A helical minibinder against a bacterial succinoglycan biosynthesis protein

A tryptophan on a helix is the most distinctive residue of the site considered here, on a bacterial succinoglycan biosynthesis protein. The same helix offers threonines and a glutamine, while strands and loops add valines, a tyrosine and several charged residues.

The target sequence is: MLTTTEAVAQSIVGQATVVDGDTLVVQERRIRLWGIDAPEAQQSCQGPDSKFQCGTEATWYLQGLVAGRGPATCVVKTVDRYKRLVAICQIQGRDLGAEMVRAGWALAFVRYSNDYVGDEAEARQARRGMWAGSFEAPWEWRASKRR

The starting binder, of 94 residues, is: QDDVEVVVKSIEEAIELVENEDIDSEEKEKEYIAMMKAISKGQSILQKERNKLEKRPGKISDRRKKIVHEKFEILTNLKSVIKEKMDELEEEEQ

Predicted starting complex, target first:
């Protein structure tokens, strides 16, 4: 069982630059979105009719949540072993991680948090994003590329 | 020339320069972040173009949207390369 800590190291506020579907840069710091896992940039998924670049679509969706909408407020949950910030980020009161999962462009990463399990169930039931077809989970995809 | 091709070439040259420079890992990371920001500016332009094209559906618009998506994908892949370089820096420091 993962222990949830209340020890928030810091809060960062600033214009967000999207790196991929679960990574931002805010105030010169790389920020991984807490509790979600989005398809990798080179990852493809199976849509209803054909394969498509779901990593590109996830990146595009997050770009649309960020572009022209003012600063992100990111509350740091932890720092990983590579000294990257892992945070919950909001723009205009909207949790970016929740939006990504609810749209079907990221999965709830339950090894870290149960925060987004409900959003994932909603996306799956509505067949949104990746759920409109089939796909390899991003962690499985990464493992297959190492072999 | 294609604006995306110019961005890609410029960023690839910058990556090569950063990788060959005798600077510390913290300074390399700052350069990679600057590259991320430059690429994201290009993607913001593509986002705006996609939004305009969605207001005028049709065969010409569909062809143009495909080109915009391809350019966005190219830039997304370039960011993935930079992300891998940054991850390598963190691993080397451990």

Binding has not been measured, and every structure and outcome below is a computational prediction. The binder meets the target with its second and third helices. Its Q47, R50, V68, H69 and F72 surround target W60, its S40 and K79 hydrogen-bond to the backbone of target V18, and its C-terminal end reaches target R30 and Y82. Each mutant carries a few swaps in the binder and is compared with the incumbent, the best design so far.

The first mutant combines F72L and E90G, and its predicted binding is far worse. Both positions lie in the third helix. F72 rests against target T59 and W60, whereas leucine reaches only W60, and glycine gives up most of the contact that E90 makes with target Y82. Lost packing and glycine's low helix propensity may both contribute, despite new salt bridges elsewhere. The starting design remains the incumbent.

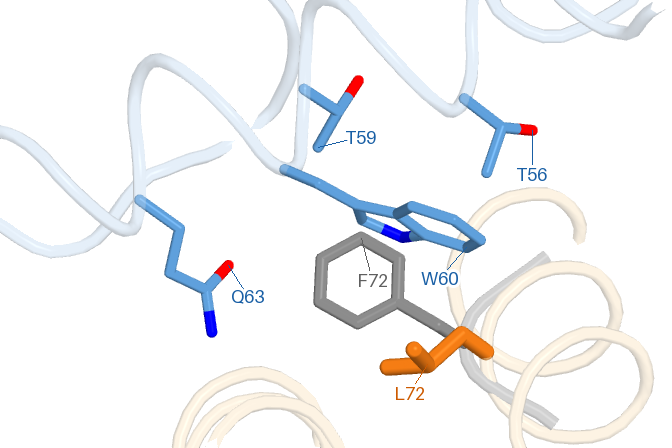
F72L beside target T56, T59, W60 and Q63, with the old side chain gray, the new one orange and target residues blue. The close-ups each come from a single predicted structure, whose polar contacts are dashed; a bond that most other predictions lack is treated as absent in the text.

According to the model, M36L with S44N probably boosts affinity. These second-helix swaps keep their partners: leucine lies against target V19 as methionine does, and asparagine inherits serine's hydrogen bond to target Q63. The contacts do not explain the gain or assign it to either swap. Both are carried forward.

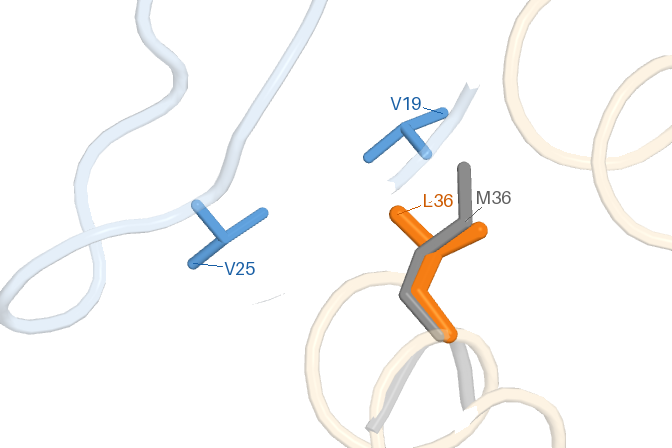
M36L beside target V19 and V25.

Grafting E73Q and M86Y onto the incumbent is predicted to loosen its grip. In the third helix, Q73 stays against target Q53 and T56 and adds a hydrogen bond to T56, while tyrosine replaces methionine against target R30. No contact is lost, so the cause is unclear, though the rigid ring may fit less comfortably. Neither swap is kept.

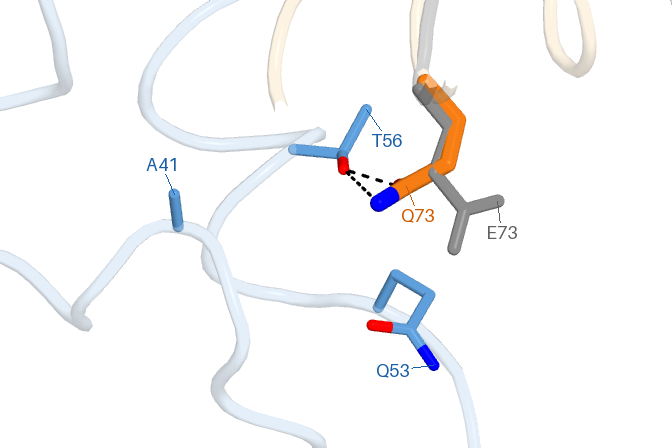
E73Q beside target A41, Q53 and T56.

For E29K with Q94A, predicted binding holds about level. E29, in the second helix, only grazes target R30, as the terminal Q94 does target R81, and neither replacement finds a lasting partner. Such marginal contacts appear dispensable, and the incumbent stands.

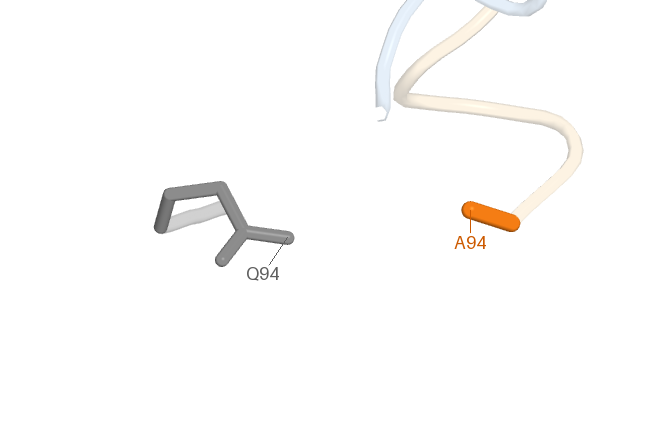
Q94A, with the old binder laid onto the new pose and no target residue near enough to draw.

Per the model, K37R, F72L and E90D together probably lower affinity. In the second helix, arginine preserves lysine's contact with target T17 and salt bridge to target E28. D90 keeps target Y82 and exchanges contact with target K83 for a salt bridge to target R30. L72 retains only target W60, where phenylalanine also covers T56 and T59, and binder S40 and Q47 lose their hydrogen bonds. F72L, shared with the first mutant, is a plausible cause but is not isolated. The mutant is set aside.

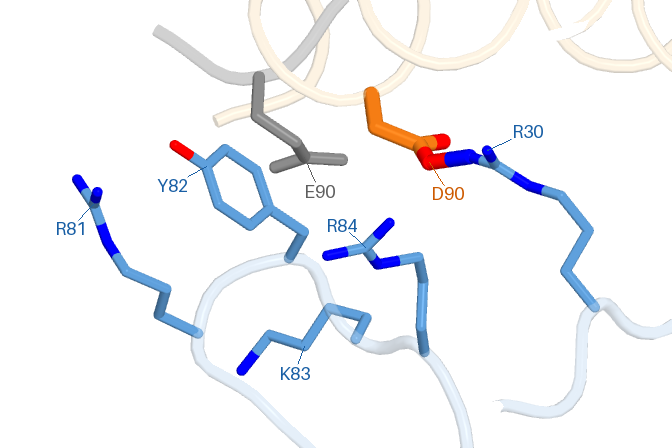
E90D among target R30, R81, Y82, K83 and R84.

Adding Q47L and T76V to the incumbent improves its modelled grip. In the second helix, L47 gives up glutamine's hydrogen bond to target W60 but lies against both W60 and Q63. In the third, valine keeps threonine's contacts with target A41 and T59 and adds T56. Both swaps make a polar side chain nonpolar, which probably suits the indole ring and methyl groups of this surface. The pair is retained.

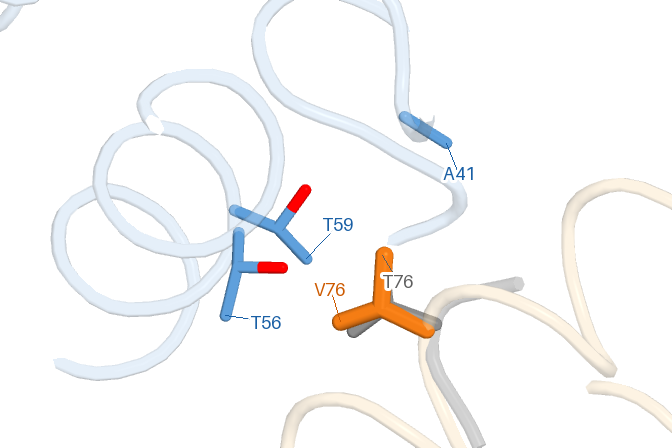
T76V beside target A41, T56 and T59.

With H69F, N77H and E90A, all in the third helix, predicted binding improves. Phenylalanine loses histidine's hydrogen bond to target E57 but spreads over T56, E57 and W60. H77 leans on target Q42, to which asparagine forms a hydrogen bond, and A90 keeps target Y82 while leaving target K83. Broader packing around the tryptophan is a reasonable explanation, although the credit cannot be divided. All three swaps join the incumbent.

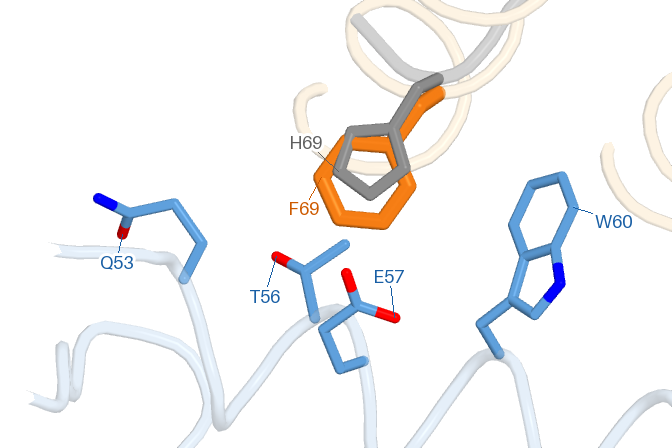
H69F beside target Q53, T56, E57 and W60.

The model indicates that L46A, K79R and E93Q together lower affinity sharply. Position 46, in the second helix, only brushes target W60 with either side chain, and position 93 loses a faint contact with target K83. The third-helix K79 is more involved, hydrogen-bonding to target Q63 and the V18 backbone. Arginine bonds to the backbone of target V18 and V19 but releases Q63, and binder S40 loses its bonds to both V18 and Q63. The larger guanidinium group may disturb this polar network. The incumbent stays.

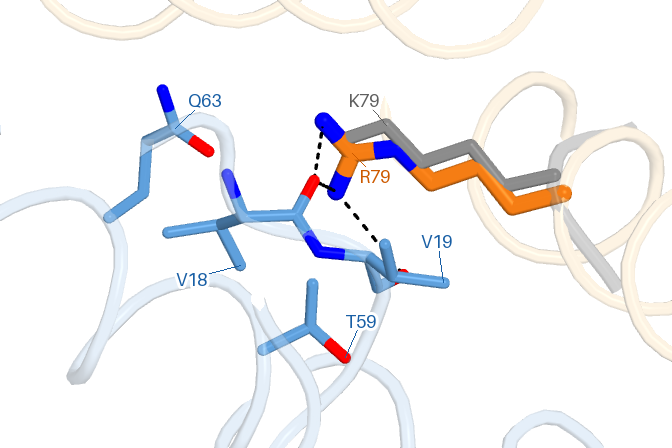
K79R beside target V18, V19, T59 and Q63.

Grafting V76Y and K79L onto the incumbent is expected to loosen its grip greatly. Tyrosine keeps valine's partners and adds hydrogen bonds to target T59 and the G55 backbone. Leucine still touches target V19 but cannot make lysine's hydrogen bonds, and binder Q43, N44 and L47 all lose target Q63. Either the bulky ring or the missing amine could unsettle the second helix, and both swaps are dropped.

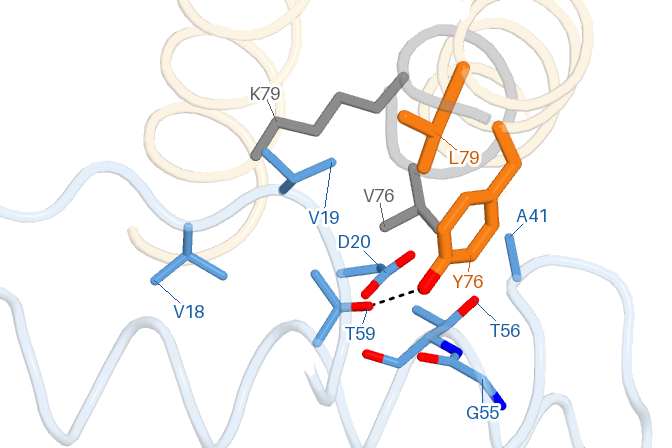
V76Y and K79L among target V18, V19, A41, G55, T56 and T59.

In the case of F72R with V76L, computed binding worsens. Phenylalanine spans target T59, W60 and Q63, whereas arginine keeps only W60 and forms a salt bridge with target E57. L76 holds target T56 and T59 but loses A41. The new charge pair apparently does not repay the lost packing, and the incumbent is unchanged.

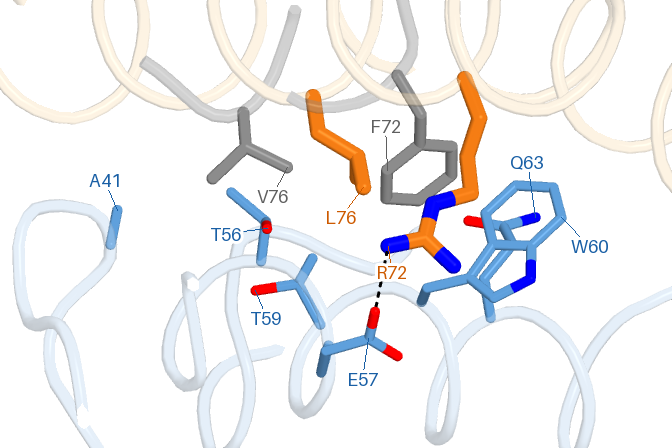
F72R and V76L among target A41, T56, E57, T59, W60 and Q63.

Per the model, N51A with A90E probably makes little difference to affinity. Position 51, in the second helix, has no stable partner in either form. Glutamate at 90 merely skims target R30 and Y82, where alanine sits against Y82. This reversal suggests that the earlier gain owes more to H69F and N77H than to E90A. Neither new swap is adopted.

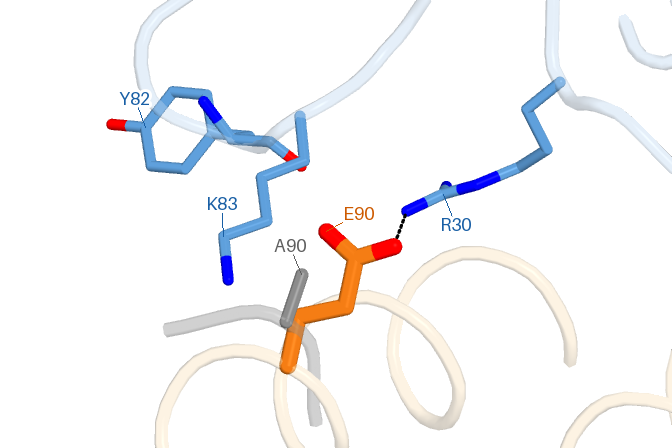
A90E beside target R30, Y82 and K83.

Introducing E21A and E73Q leaves the incumbent's predicted grip essentially unchanged. Position 21 lies in a loop and does not engage the target. Q73 keeps target Q53 and T56 and adds a hydrogen bond to Q53, without evident benefit. Its tolerance here points toward M86Y as the liability in the third mutant, although the background differs. The incumbent is retained.

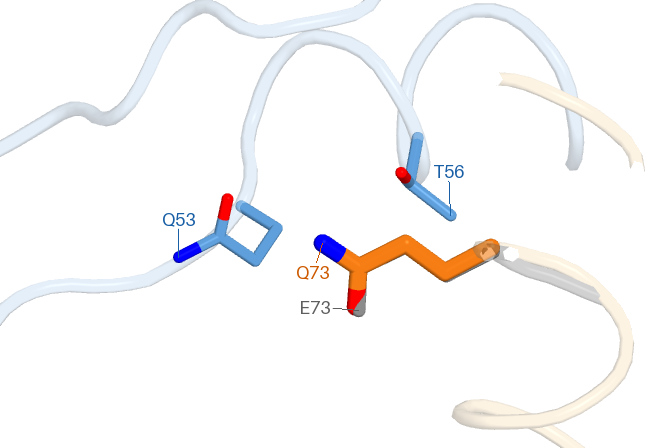
E73Q beside target Q53 and T56.

When E73Q is paired with S80A, modelled binding holds. Glutamine again hydrogen-bonds to target Q53, and position 80, in the third helix, scarcely reaches target A41 as either serine or alanine. Neither the charge at 73 nor the hydroxyl at 80 seems necessary, but the mutant does not displace the incumbent.

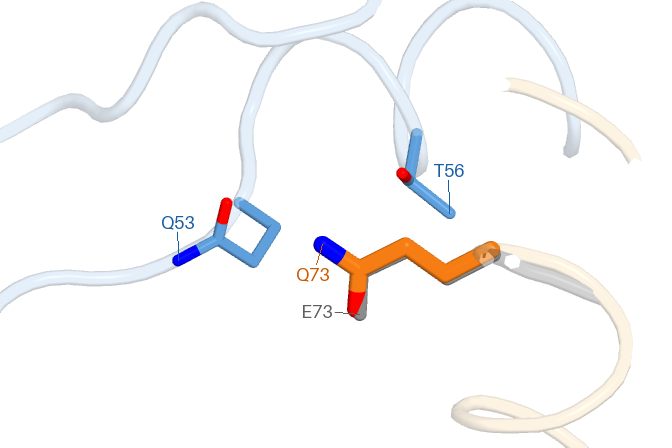
E73Q with target Q53 and T56 alongside.

By the model's estimate, L46K with E91Y probably does not alter affinity appreciably. Lysine, like leucine, stays at the fringe of target W60, while tyrosine, late in the third helix, loses glutamate's contact with target Y82. Binder K83 also loses its salt bridges to target D20 and E40, so these may contribute little, or be offset by new contacts with target T56. The swaps are not kept.

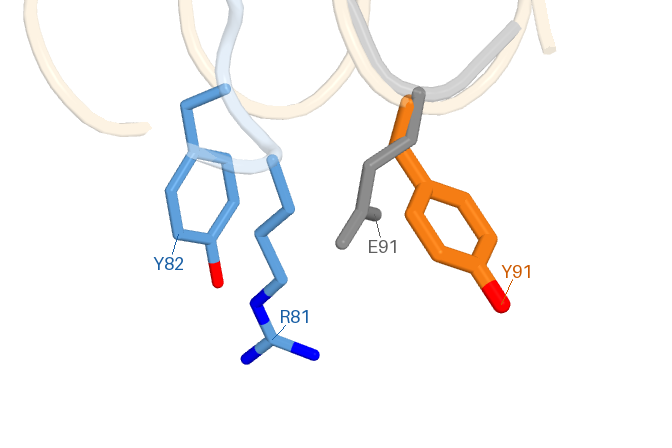
E91Y beside target R81 and Y82.

Placing F72R and E73Q on the incumbent greatly loosens its predicted grip. Arginine again exchanges target T59 and Q63 for a salt bridge with E57, while binder L47 loses target Q63 and binder V68 loses target W60. Q73 keeps glutamate's partners. Since E73Q is tolerated twice on this incumbent, F72R is the likely cause, and the mutant is discarded.

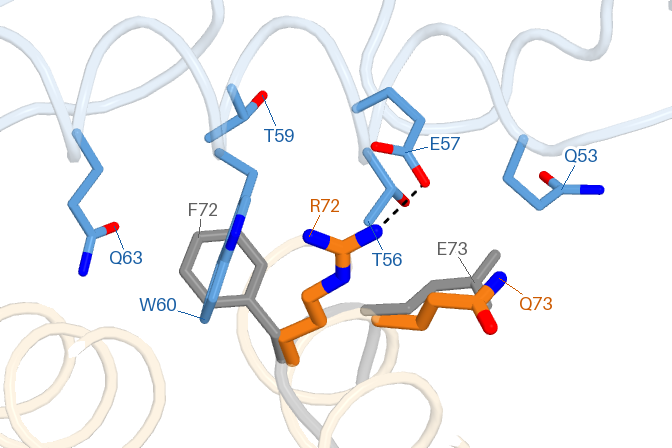
F72R and E73Q among target Q53, T56, E57, T59, W60 and Q63.

The best design overall is the seventh mutant, which accumulates M36L, S44N, Q47L, H69F, T76V, N77H and E90A. It is predicted to bind far better than the start, and its interface is modelled with confidence.

Its sequence is: QDDVEVVVKSIEEAIELVENEDIDSEEKEKEYIAMLKAISKGQNILLKERNKLEKRPGKISDRRKKIVFEKFEILVHLKSVIKEKMDELAEEEQ

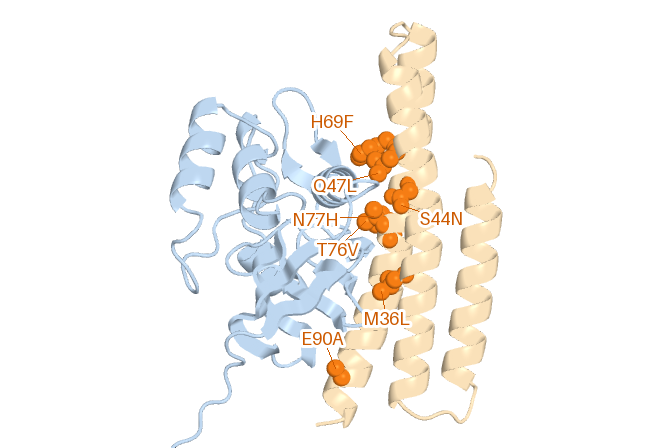
The final complex, with the target pale blue, the binder pale orange and the side chains that differ from the start as orange spheres.

The predictions favor a binder that covers target W60 and the neighbouring threonines with nonpolar side chains: leucine at 47, phenylalanine at 69 and 72, and a compact valine at 76. Beside this patch they favor a polar network in which binder S40 and K79 bond to the target V18 backbone and, with binder N44, to target Q63. Leucine at 36 against target V19 and histidine at 77 against target Q42 also belong to favorable combinations, while binder positions 21, 29, 46, 51, 73, 80, 90, 91 and 94 each tolerate some change. Because swaps always come in groups, the cautions are inferences: avoid leucine or arginine at 72, larger side chains at 76, arginine or leucine at 79, and perhaps tyrosine at 86 or glycine at 90. An added salt bridge or hydrogen bond is not expected to make up for lost packing on the tryptophan's helix or a broken network around target Q63.